# Fitting a nanobody to a PemK-like protein

How does a small binder grip a surface where greasy side chains sit among polar groups and exposed backbone? Covering hydrophobic atoms can pay, but polar atoms that lose their water need new partners. Here a nanobody meets that problem on a bacterial PemK-like protein.

Target sequence: MQFTTIFNFADVVLVNFPFTNLQASKKRPAVIISNQAYQQTRPDVILMAITSQIRQPLAMGENLIQDWQKAGLAKPSVFKPLIATIEQIQIVKVLGQLSPTDRSNLQKIIHMILDNGLE

Starting nanobody: QVQLVESGGGLVQAGGSLRLSCTASGRTSDDLIVAWFRQAPGKERDRVSAINNNGDLTWYHDSVKGRFTISRDNAKNTVYLQMNSLKPEDTAVYYCAAKELSDSALNTEYKYWGQGTQVTVSS

The predicted pose of the binder on its target:
Amino acid sequence: MQFTTIFNFADVVLVNFPFTNLQASKKRPAVIISNQAYQQTRPDVILMAITSQIRQPLAMGENLIQDWQKAGLAKPSVFKPLIATIEQIQIVKVLGQLSPTDRSNLQKIIHMILDNGLE
Amino acid sequence: QVQLVESGGGLVQAGGSLRLSCTASGRTSDDLIVAWFRQAPGKERDRVSAINNNGDLTWYHDSVKGRFTISRDNAKNTVYLQMNSLKPEDTAVYYCAAKELSDSALNTEYKYWGQGTQVTVSS
Repeated sequence: MQFTTIFNFADVVLVNFPFTNLQASKKRPAVIISNQAYQQTRPDVILMAITSQIRQPLAMGENLIQDWQKAGLAKPSVFKPLIATIEQIQIVKVLGQLSPTDRSNLQKIIHMILDNGLE
Repeated sequence: QVQLVESGGGLVQAGGSLRLSCTASGRTSDDLIVAWFRQAPGKERDRVSAINNNGDLTWYHDSVKGRFTISRDNAKNTVYLQMNSLKPEDTAVYYCAAKELSDSALNTEYKYWGQGTQVTVSS
């Protein structure tokens, strides 16, 4: 029997991300964008960054997280299309889950930036 | 600096059980992600199982799922691998390896390695 915590699409997690030389905490929030079938067959997850450093106007692929408190975030935050694959055991902890509205917006972001359309 | 010491290897008949231990010194183990690797003669070294710093997340290679259980006791700075229903194919040198939780999540290399303990499963 495999003993792993099951992560779901739109779970909000803490991870150590080395994207920049920040003076603040190395731990960063991120959202899981891979699905359960992926995680069950692989040792990793694919995630997208979340940042509380909000700069207007938001660029393509960025979107406000409307229900950030319910998702377990401490501050108003946005999705940032900075995507990485990490091993599941690297997740520090689960903070929460996106609301249905924020989950839908995340799905739209993914389609907008990654879908090449039909051939 | 972290030192890892494995124990618990040995000779066992097929269907038997062994429990490996990996004790860390030089740093508290609650800062470490720990894995067991194994290497049979003439084969590449493969990761068998892994456990995060507090034990909430584990991973198992398909070849050992349901037979092996990884666990940890952070008060003793020790990670265990309970190996049940052993098969001759499990014969290998088993290595404990660790990396720091504070390292980048993108770094897949394990920094600290033990000397290894032999497990031999006879038919």

Numbering runs sequentially along each chain, without an antibody scheme. All structures and changes in binding are computed, and none has been checked by experiment.

At the start, binder I33 in CDR1 packs against target I89 and Q90, while framework R47 forms a salt bridge with target E87. CDR2 covers target F7, P43 and I89, and CDR3 lies along target N16, P18 and I86. Every substitution is in the binder, and each mutant is made from, and compared with, the best design so far.

## 1. T58I

Problem: In CDR2, T58 hydrogen-bonds to the backbone of target F3. What happens when isoleucine replaces it?

Solution: The substitution is expected to help and is kept. I58 only grazes target Q2 and T4, and the binder's K65 and S104 stop packing against target Q2 and P18, respectively. These contacts do not explain the gain.

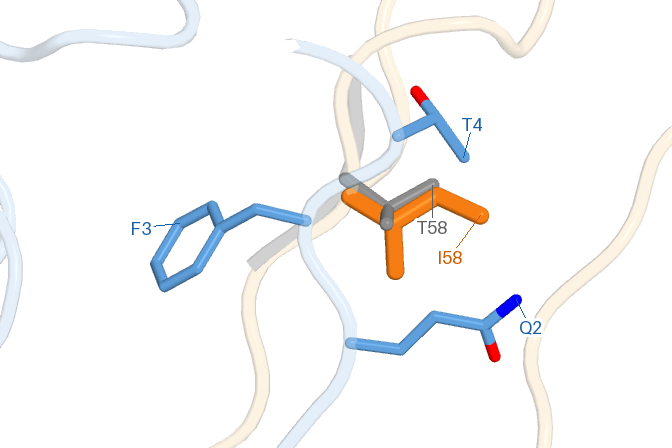
T58I beside target Q2, F3 and T4, with the old side chain gray, the new one orange and target residues blue. Only one of the repeated predictions is pictured each time, with dashes for its possible hydrogen bonds; the text goes by what most predictions agree on, which may be fewer bonds.

## 2. L101P+S102N+S104T

Problem: In CDR3, L101 packs against target V92 and hydrogen-bonds through its backbone to target N16, which S102 and S104 brush. How does this trio fare?

Solution: The mutant is predicted to bind far worse, with no reliable placement on the target. Proline lacks a backbone NH and restricts the loop, which may disrupt the N16 bond, though the other substitutions could contribute.

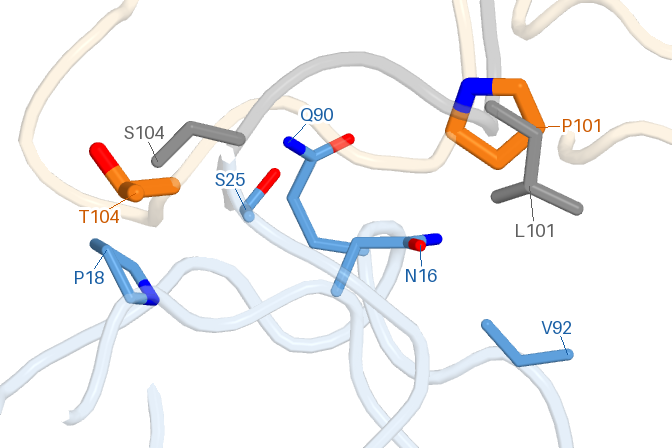
L101P and S104T overlaid on the earlier pose, near target N16, P18, S25 and V92.

## 3. D56Y+I58H+K99Q+L106M

Problem: D56 and I58 skim the target's N-terminal segment, K99 grazes target Q90, and L106 rests on target P18. What does replacing them all do?

Solution: This is expected to hurt badly, and the binding geometry becomes uncertain. Both loops change and two charges disappear, so no single cause can be assigned.

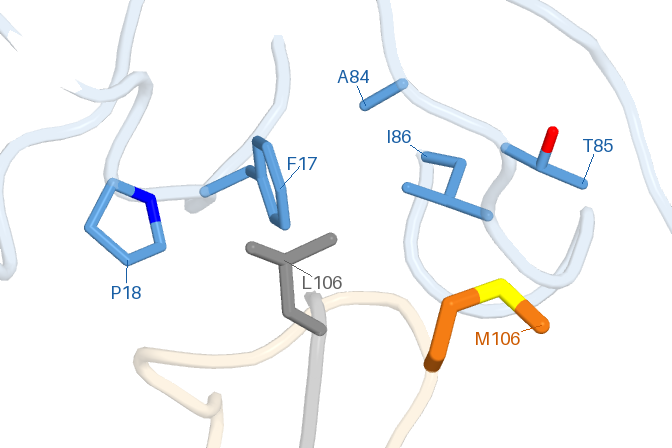
L106M near target F17, P18, A84 and I86.

## 4. D31N+G55N+E100Y+N107S

Problem: D31, G55 and E100 make no steady target contact, and N107 only brushes target Q90. Do such peripheral positions matter?

Solution: The combination is predicted to be strongly deleterious, leaving no dependable pose. The old contacts offer no explanation, but residues outside an interface can still shape its loops.

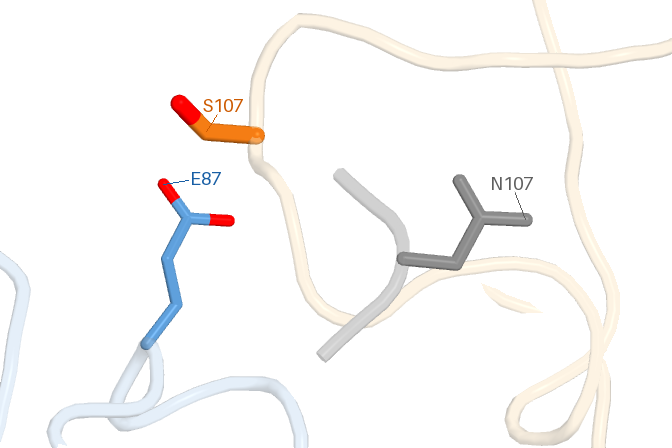
N107S overlaid on the earlier pose, near target E87.

## 5. D56Q+I58V+L101I+S102A

Problem: D56, I58 and S102 touch the target lightly, while L101 engages target N16 and V92. Will these fairly mild substitutions shift the balance?

Solution: The mutant is predicted to bind worse. Yet I101 keeps leucine's contacts, V58 packs against target Q2 and bonds to the F3 backbone, and the A102 backbone bonds to target S25. Added hydrogen bonds need not mean a better design, and the cause of the loss is unclear.

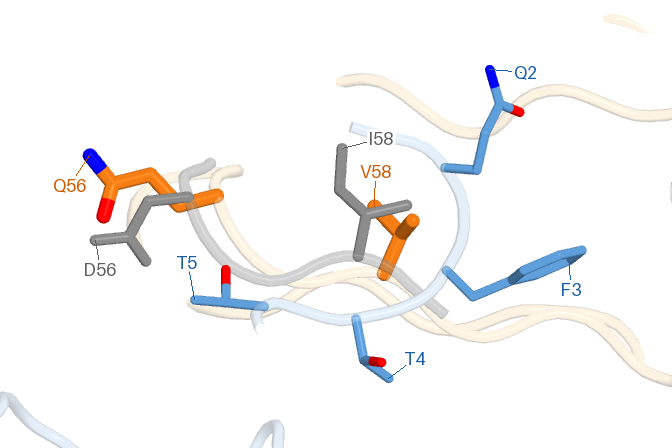
I58V and D56Q beside target Q2, F3, T4 and T5.

## 6. N54L+G55N+N107S

Problem: N54 and G55 in CDR2 have no steady target partner, and N107 lightly touches target Q90. What comes of these replacements?

Solution: They are expected to enhance affinity, and all are carried forward. N55 hydrogen-bonds to the backbone of target I91 and V92, and the binder's unchanged N52 gains bonds to the backbone of target I89 and I91. L54 grazes target V92, while S107 still brushes Q90. The polar network plausibly drives the gain, although no substitution is isolated. G55N and N107S also appeared in mutant 4, so their companions matter.

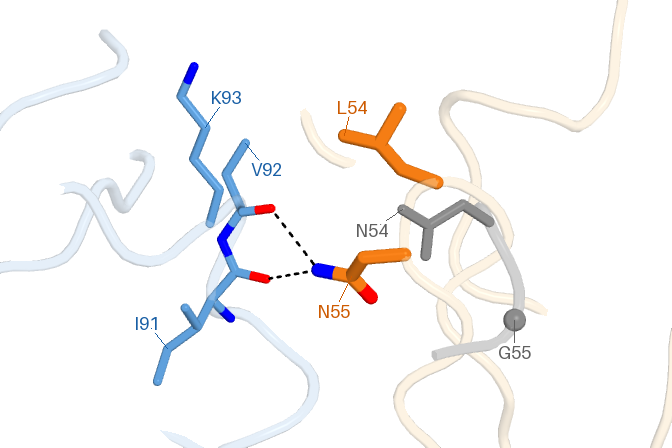
G55N and N54L near target I91, V92 and K93, with the old binder overlaid on the new pose.

## 7. W59F

Problem: W59 in CDR2 now just reaches target P43 and I89. How does a smaller ring compare?

Solution: The swap is predicted to be neutral and is not kept. F59 packs against P43, suggesting that either aromatic side chain can serve beside this proline.

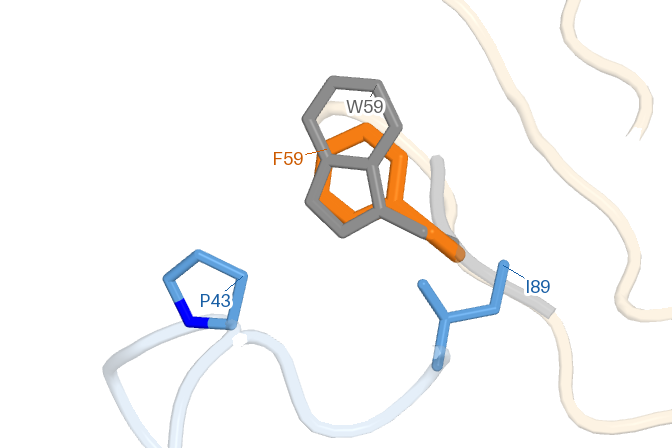
W59F beside target P43 and I89.

## 8. L54I+K99D+S102P

Problem: L54 grazes target V92, K99 grazes target Q90, and the S102 backbone now bonds to target N16. What is the combined effect?

Solution: Affinity is expected to fall sharply, and no trustworthy complex emerges. Reversing the charge at 99 or stiffening the backbone at 102 could each unsettle CDR3.

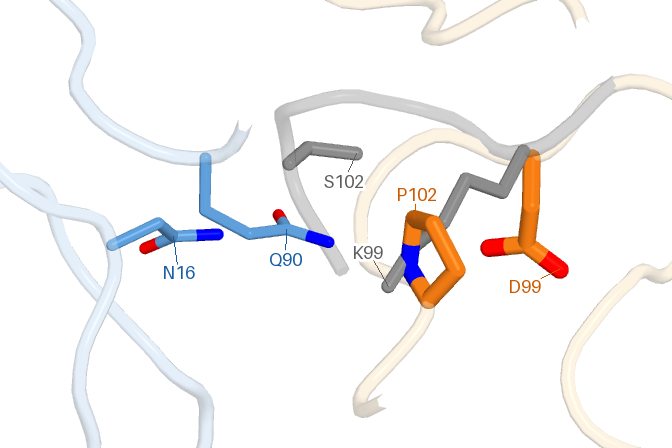
S102P and K99D overlaid on the earlier pose, near target N16 and Q90.

## 9. N55V

Problem: N55 hydrogen-bonds to the backbone of target I91 and V92. How does valine do beside these hydrophobic residues?

Solution: It is expected to hurt. V55 makes only glancing contact with them, and new packing between binder I58 and target T4 does not compensate. The likely reason is that this position faces backbone polar groups, which an amide can satisfy and a hydrocarbon cannot.

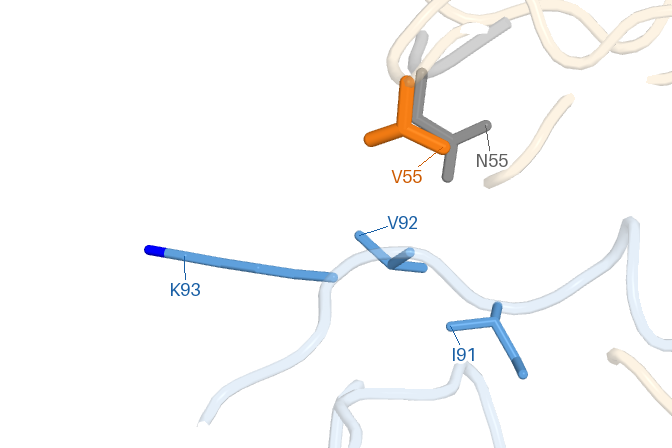
N55V beside target I91, V92 and K93.

## 10. I51A+L54K+L101V+L106F

Problem: I51 and L54 brush target I89 and V92, respectively, L101 bonds to target N16, and L106 packs against target P18. What follows from resizing them?

Solution: Predicted binding is much worse. V101 keeps the N16 bond, and F106 spreads across target F17, P18, A84 and I86. However, A51 loses contact, binder I33 leaves target I89 and Q90, and binder N52 loses its I89 bond. Losses around I89 may outweigh the broader aromatic contact.

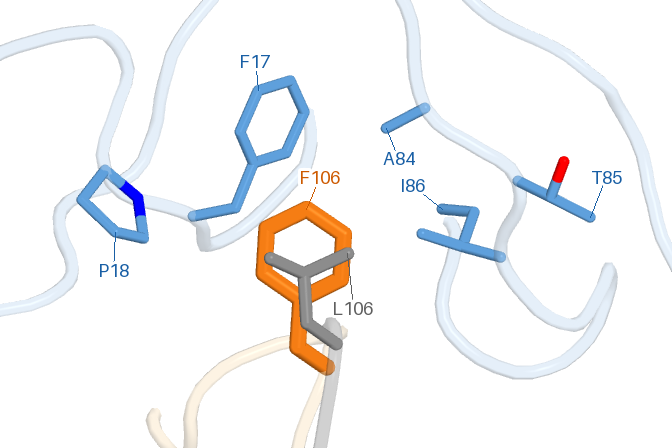
L106F among target F17, P18, A84 and I86.

## 11. L101Y+S102D+S107T

Problem: L101 and S102 both bond to target N16 through their backbones, and S107 skims target Q90. How do larger side chains fare?

Solution: They are predicted to be highly deleterious, and the binder finds no convincing position. Although these bonds use the main chain, a ring or a new charge might displace the loop that presents them.

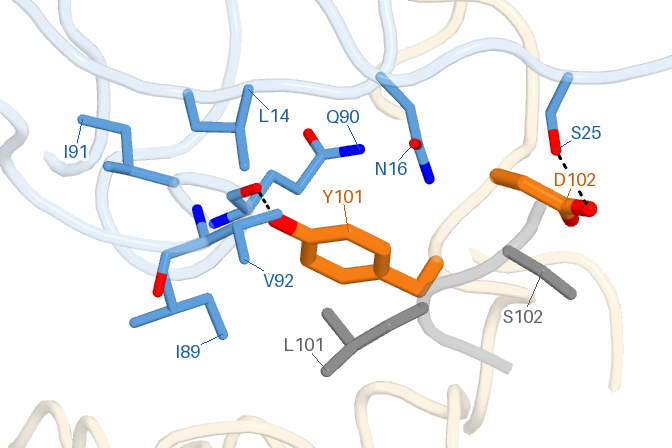
L101Y and S102D near target N16, S25, Q90 and V92.

## 12. L54F+D103E+A105I+L106F

Problem: L54 grazes target V92 and L106 covers target P18. The D103 and A105 backbones bond to target N16, and A105 also packs against target I86 and Q90. What does extra bulk do?

Solution: It is expected to reduce affinity greatly, with no reliable pose. Crowding at the closely packed A105 is one possibility, but all four side chains grow together.

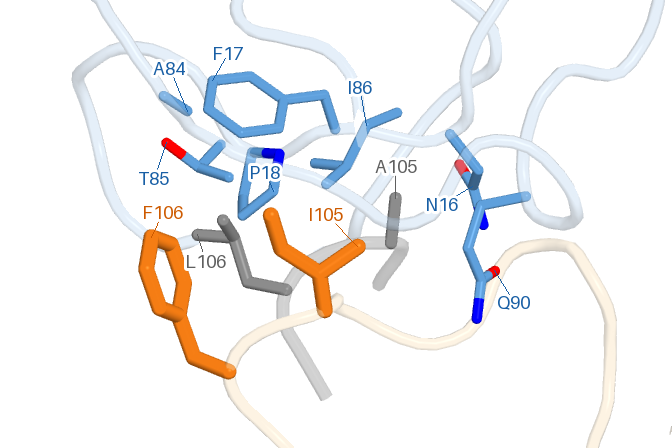
A105I and L106F overlaid on the earlier pose, near target N16, P18, I86 and Q90.

## 13. L101E+S102N+S107A

Problem: L101 and S102 hold target N16 by their backbones, while S107 sits lightly against target Q90. What does this change of polarity bring?

Solution: The mutant is predicted to bind far worse and cannot be placed with confidence. Glutamate may be a poor neighbor for the hydrophobic target V92, though its effect is not separated from the rest.

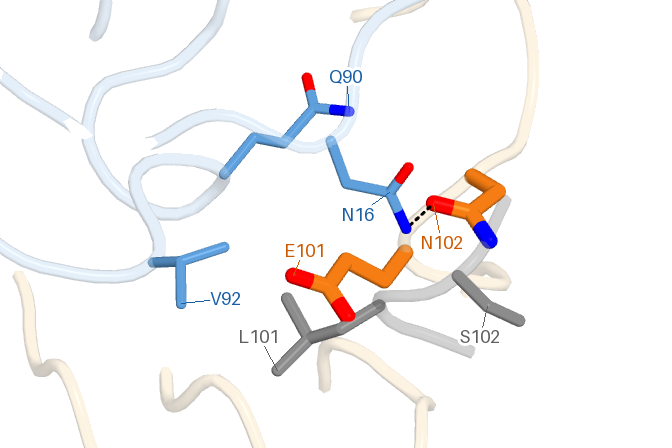
L101E and S102N near target N16, Q90 and V92.

## 14. S29T+N53L+N55S+E100Y

Problem: S29, N53 and E100 lack steady target contacts, whereas N55 bonds to the backbone of target I91 and V92. Where does this set land?

Solution: It is expected to reduce affinity. S55 keeps the I91 bond but misses V92, and the other new residues make no steady contact. Binder L54 now packs against V92, and the binder's S107 backbone bonds to target Q90. Serine may be too short to replace asparagine, consistent with the loss seen for valine.

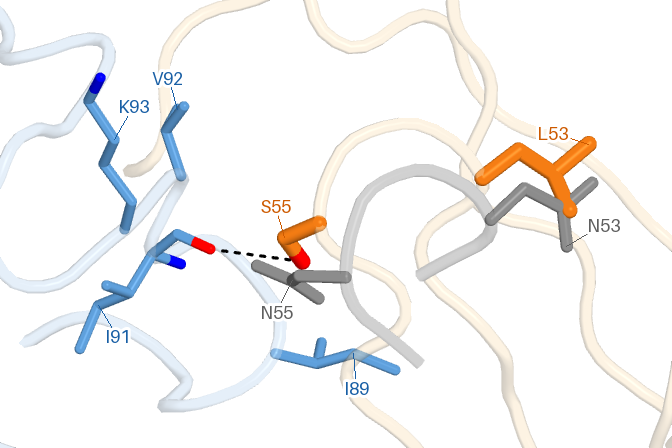
N55S and N53L near target I89, I91, V92 and K93.

## 15. K99T

Problem: K99, at the base of CDR3, makes only glancing contact with target Q90. What happens with threonine there?

Solution: This lone substitution is predicted to be severely deleterious, and the pose becomes unreliable. So light a contact hardly explains that. Lysine's length or charge may support the loop, which would also fit mutants 3 and 8.

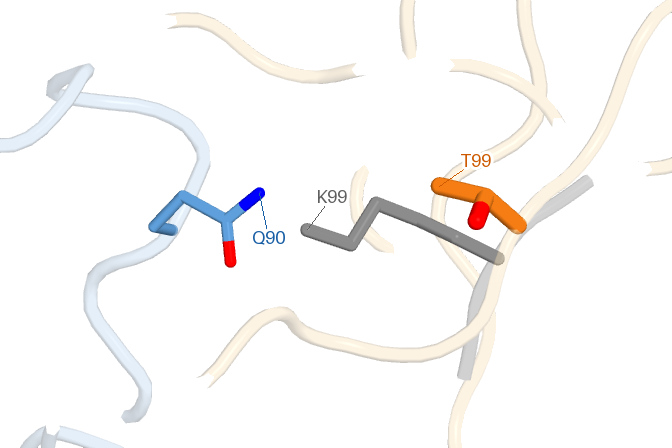
K99T beside target Q90.

## 16. I51V+N53L+W59F+K99R

Problem: I51 brushes target I89, N53 has no steady partner, W59 skims target P43 and I89, and K99 grazes target Q90. How do these substitutions combine?

Solution: The set is predicted to be beneficial and is carried forward. F59 packs against P43 and the binder's S107 backbone bonds to Q90, while V51, L53 and R99 behave much like their predecessors. Arginine retains the length and charge that threonine lacked. W59F alone was neutral, and the source of the gain remains unresolved.

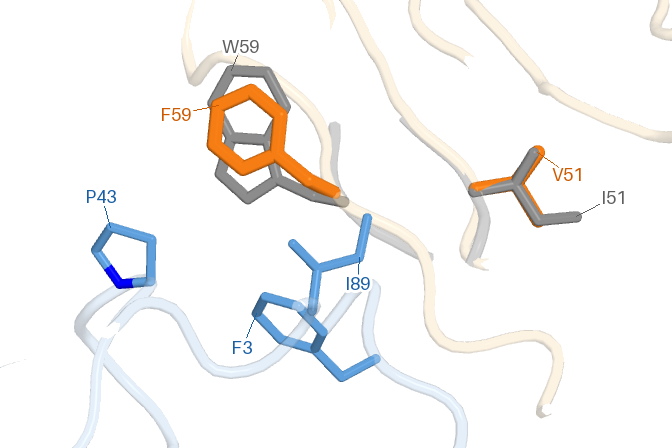
W59F and I51V near target F3, P43 and I89.

## 17. N55G+I58T+S107N

Problem: N55 bonds to target I91 and V92, I58 brushes target Q2, F3 and I89, and S107 bonds to target Q90. What does restoring the starting residues do?

Solution: It is expected to hurt greatly, leaving no dependable complex. Losing the N55 amide is a plausible cause, and T58I had helped on its own, but the reversions are not separated.

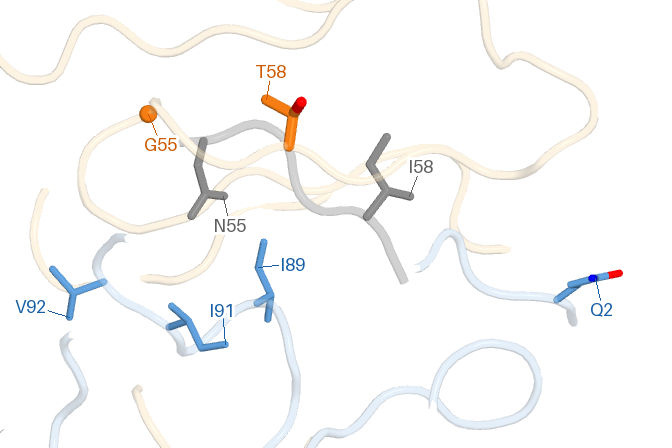
N55G and I58T near target Q2, I89, I91 and V92.

## What this target wants

Mutant 16 is the best design overall, carrying I51V+N53L+N54L+G55N+T58I+W59F+K99R+N107S. It is predicted to bind far better than the start, with moderate confidence in its modelled interface.

Final nanobody: QVQLVESGGGLVQAGGSLRLSCTASGRTSDDLIVAWFRQAPGKERDRVSAVNLLNDLIFYHDSVKGRFTISRDNAKNTVYLQMNSLKPEDTAVYYCAARELSDSALSTEYKYWGQGTQVTVSS

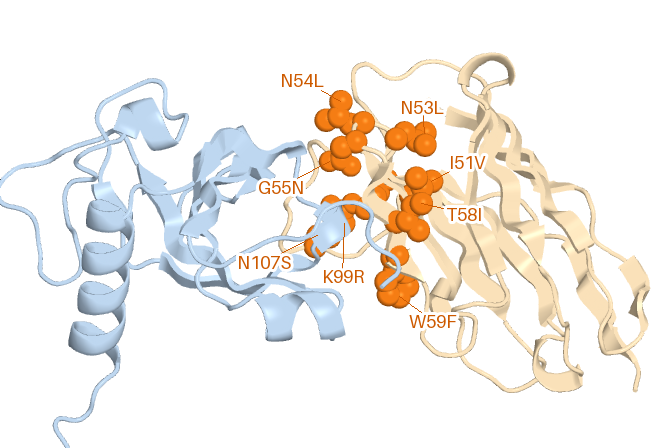
The whole final complex, with the target pale blue, the binder pale orange and side chains that differ from the start as orange spheres.

The predictions favor a binder that pairs with exposed backbone and packs around it. In CDR2, asparagines at 52 and 55 bond to the target's I89, I91 and V92 backbone. Hydrophobic binder residues surround them: I33 on target I89 and Q90, L57 on target F7 and I89, and an aromatic at 59 by target P43. Isoleucine is preferred to threonine at 58, and binder R47 supplies a positive partner for target E87.

In CDR3, the favored design holds target N16 through the backbones of L101 and a small A105. Binder L101 and L106 cover target V92 and P18, while binder S104 and S107 bond to target S25 and Q90. Position 99 appears to need a long, positive side chain.

The predictions argue most directly against valine at 55 and threonine at 99. Proline, added bulk or new charge within binder positions 101 to 106 also looks risky, though that evidence comes only from combined substitutions.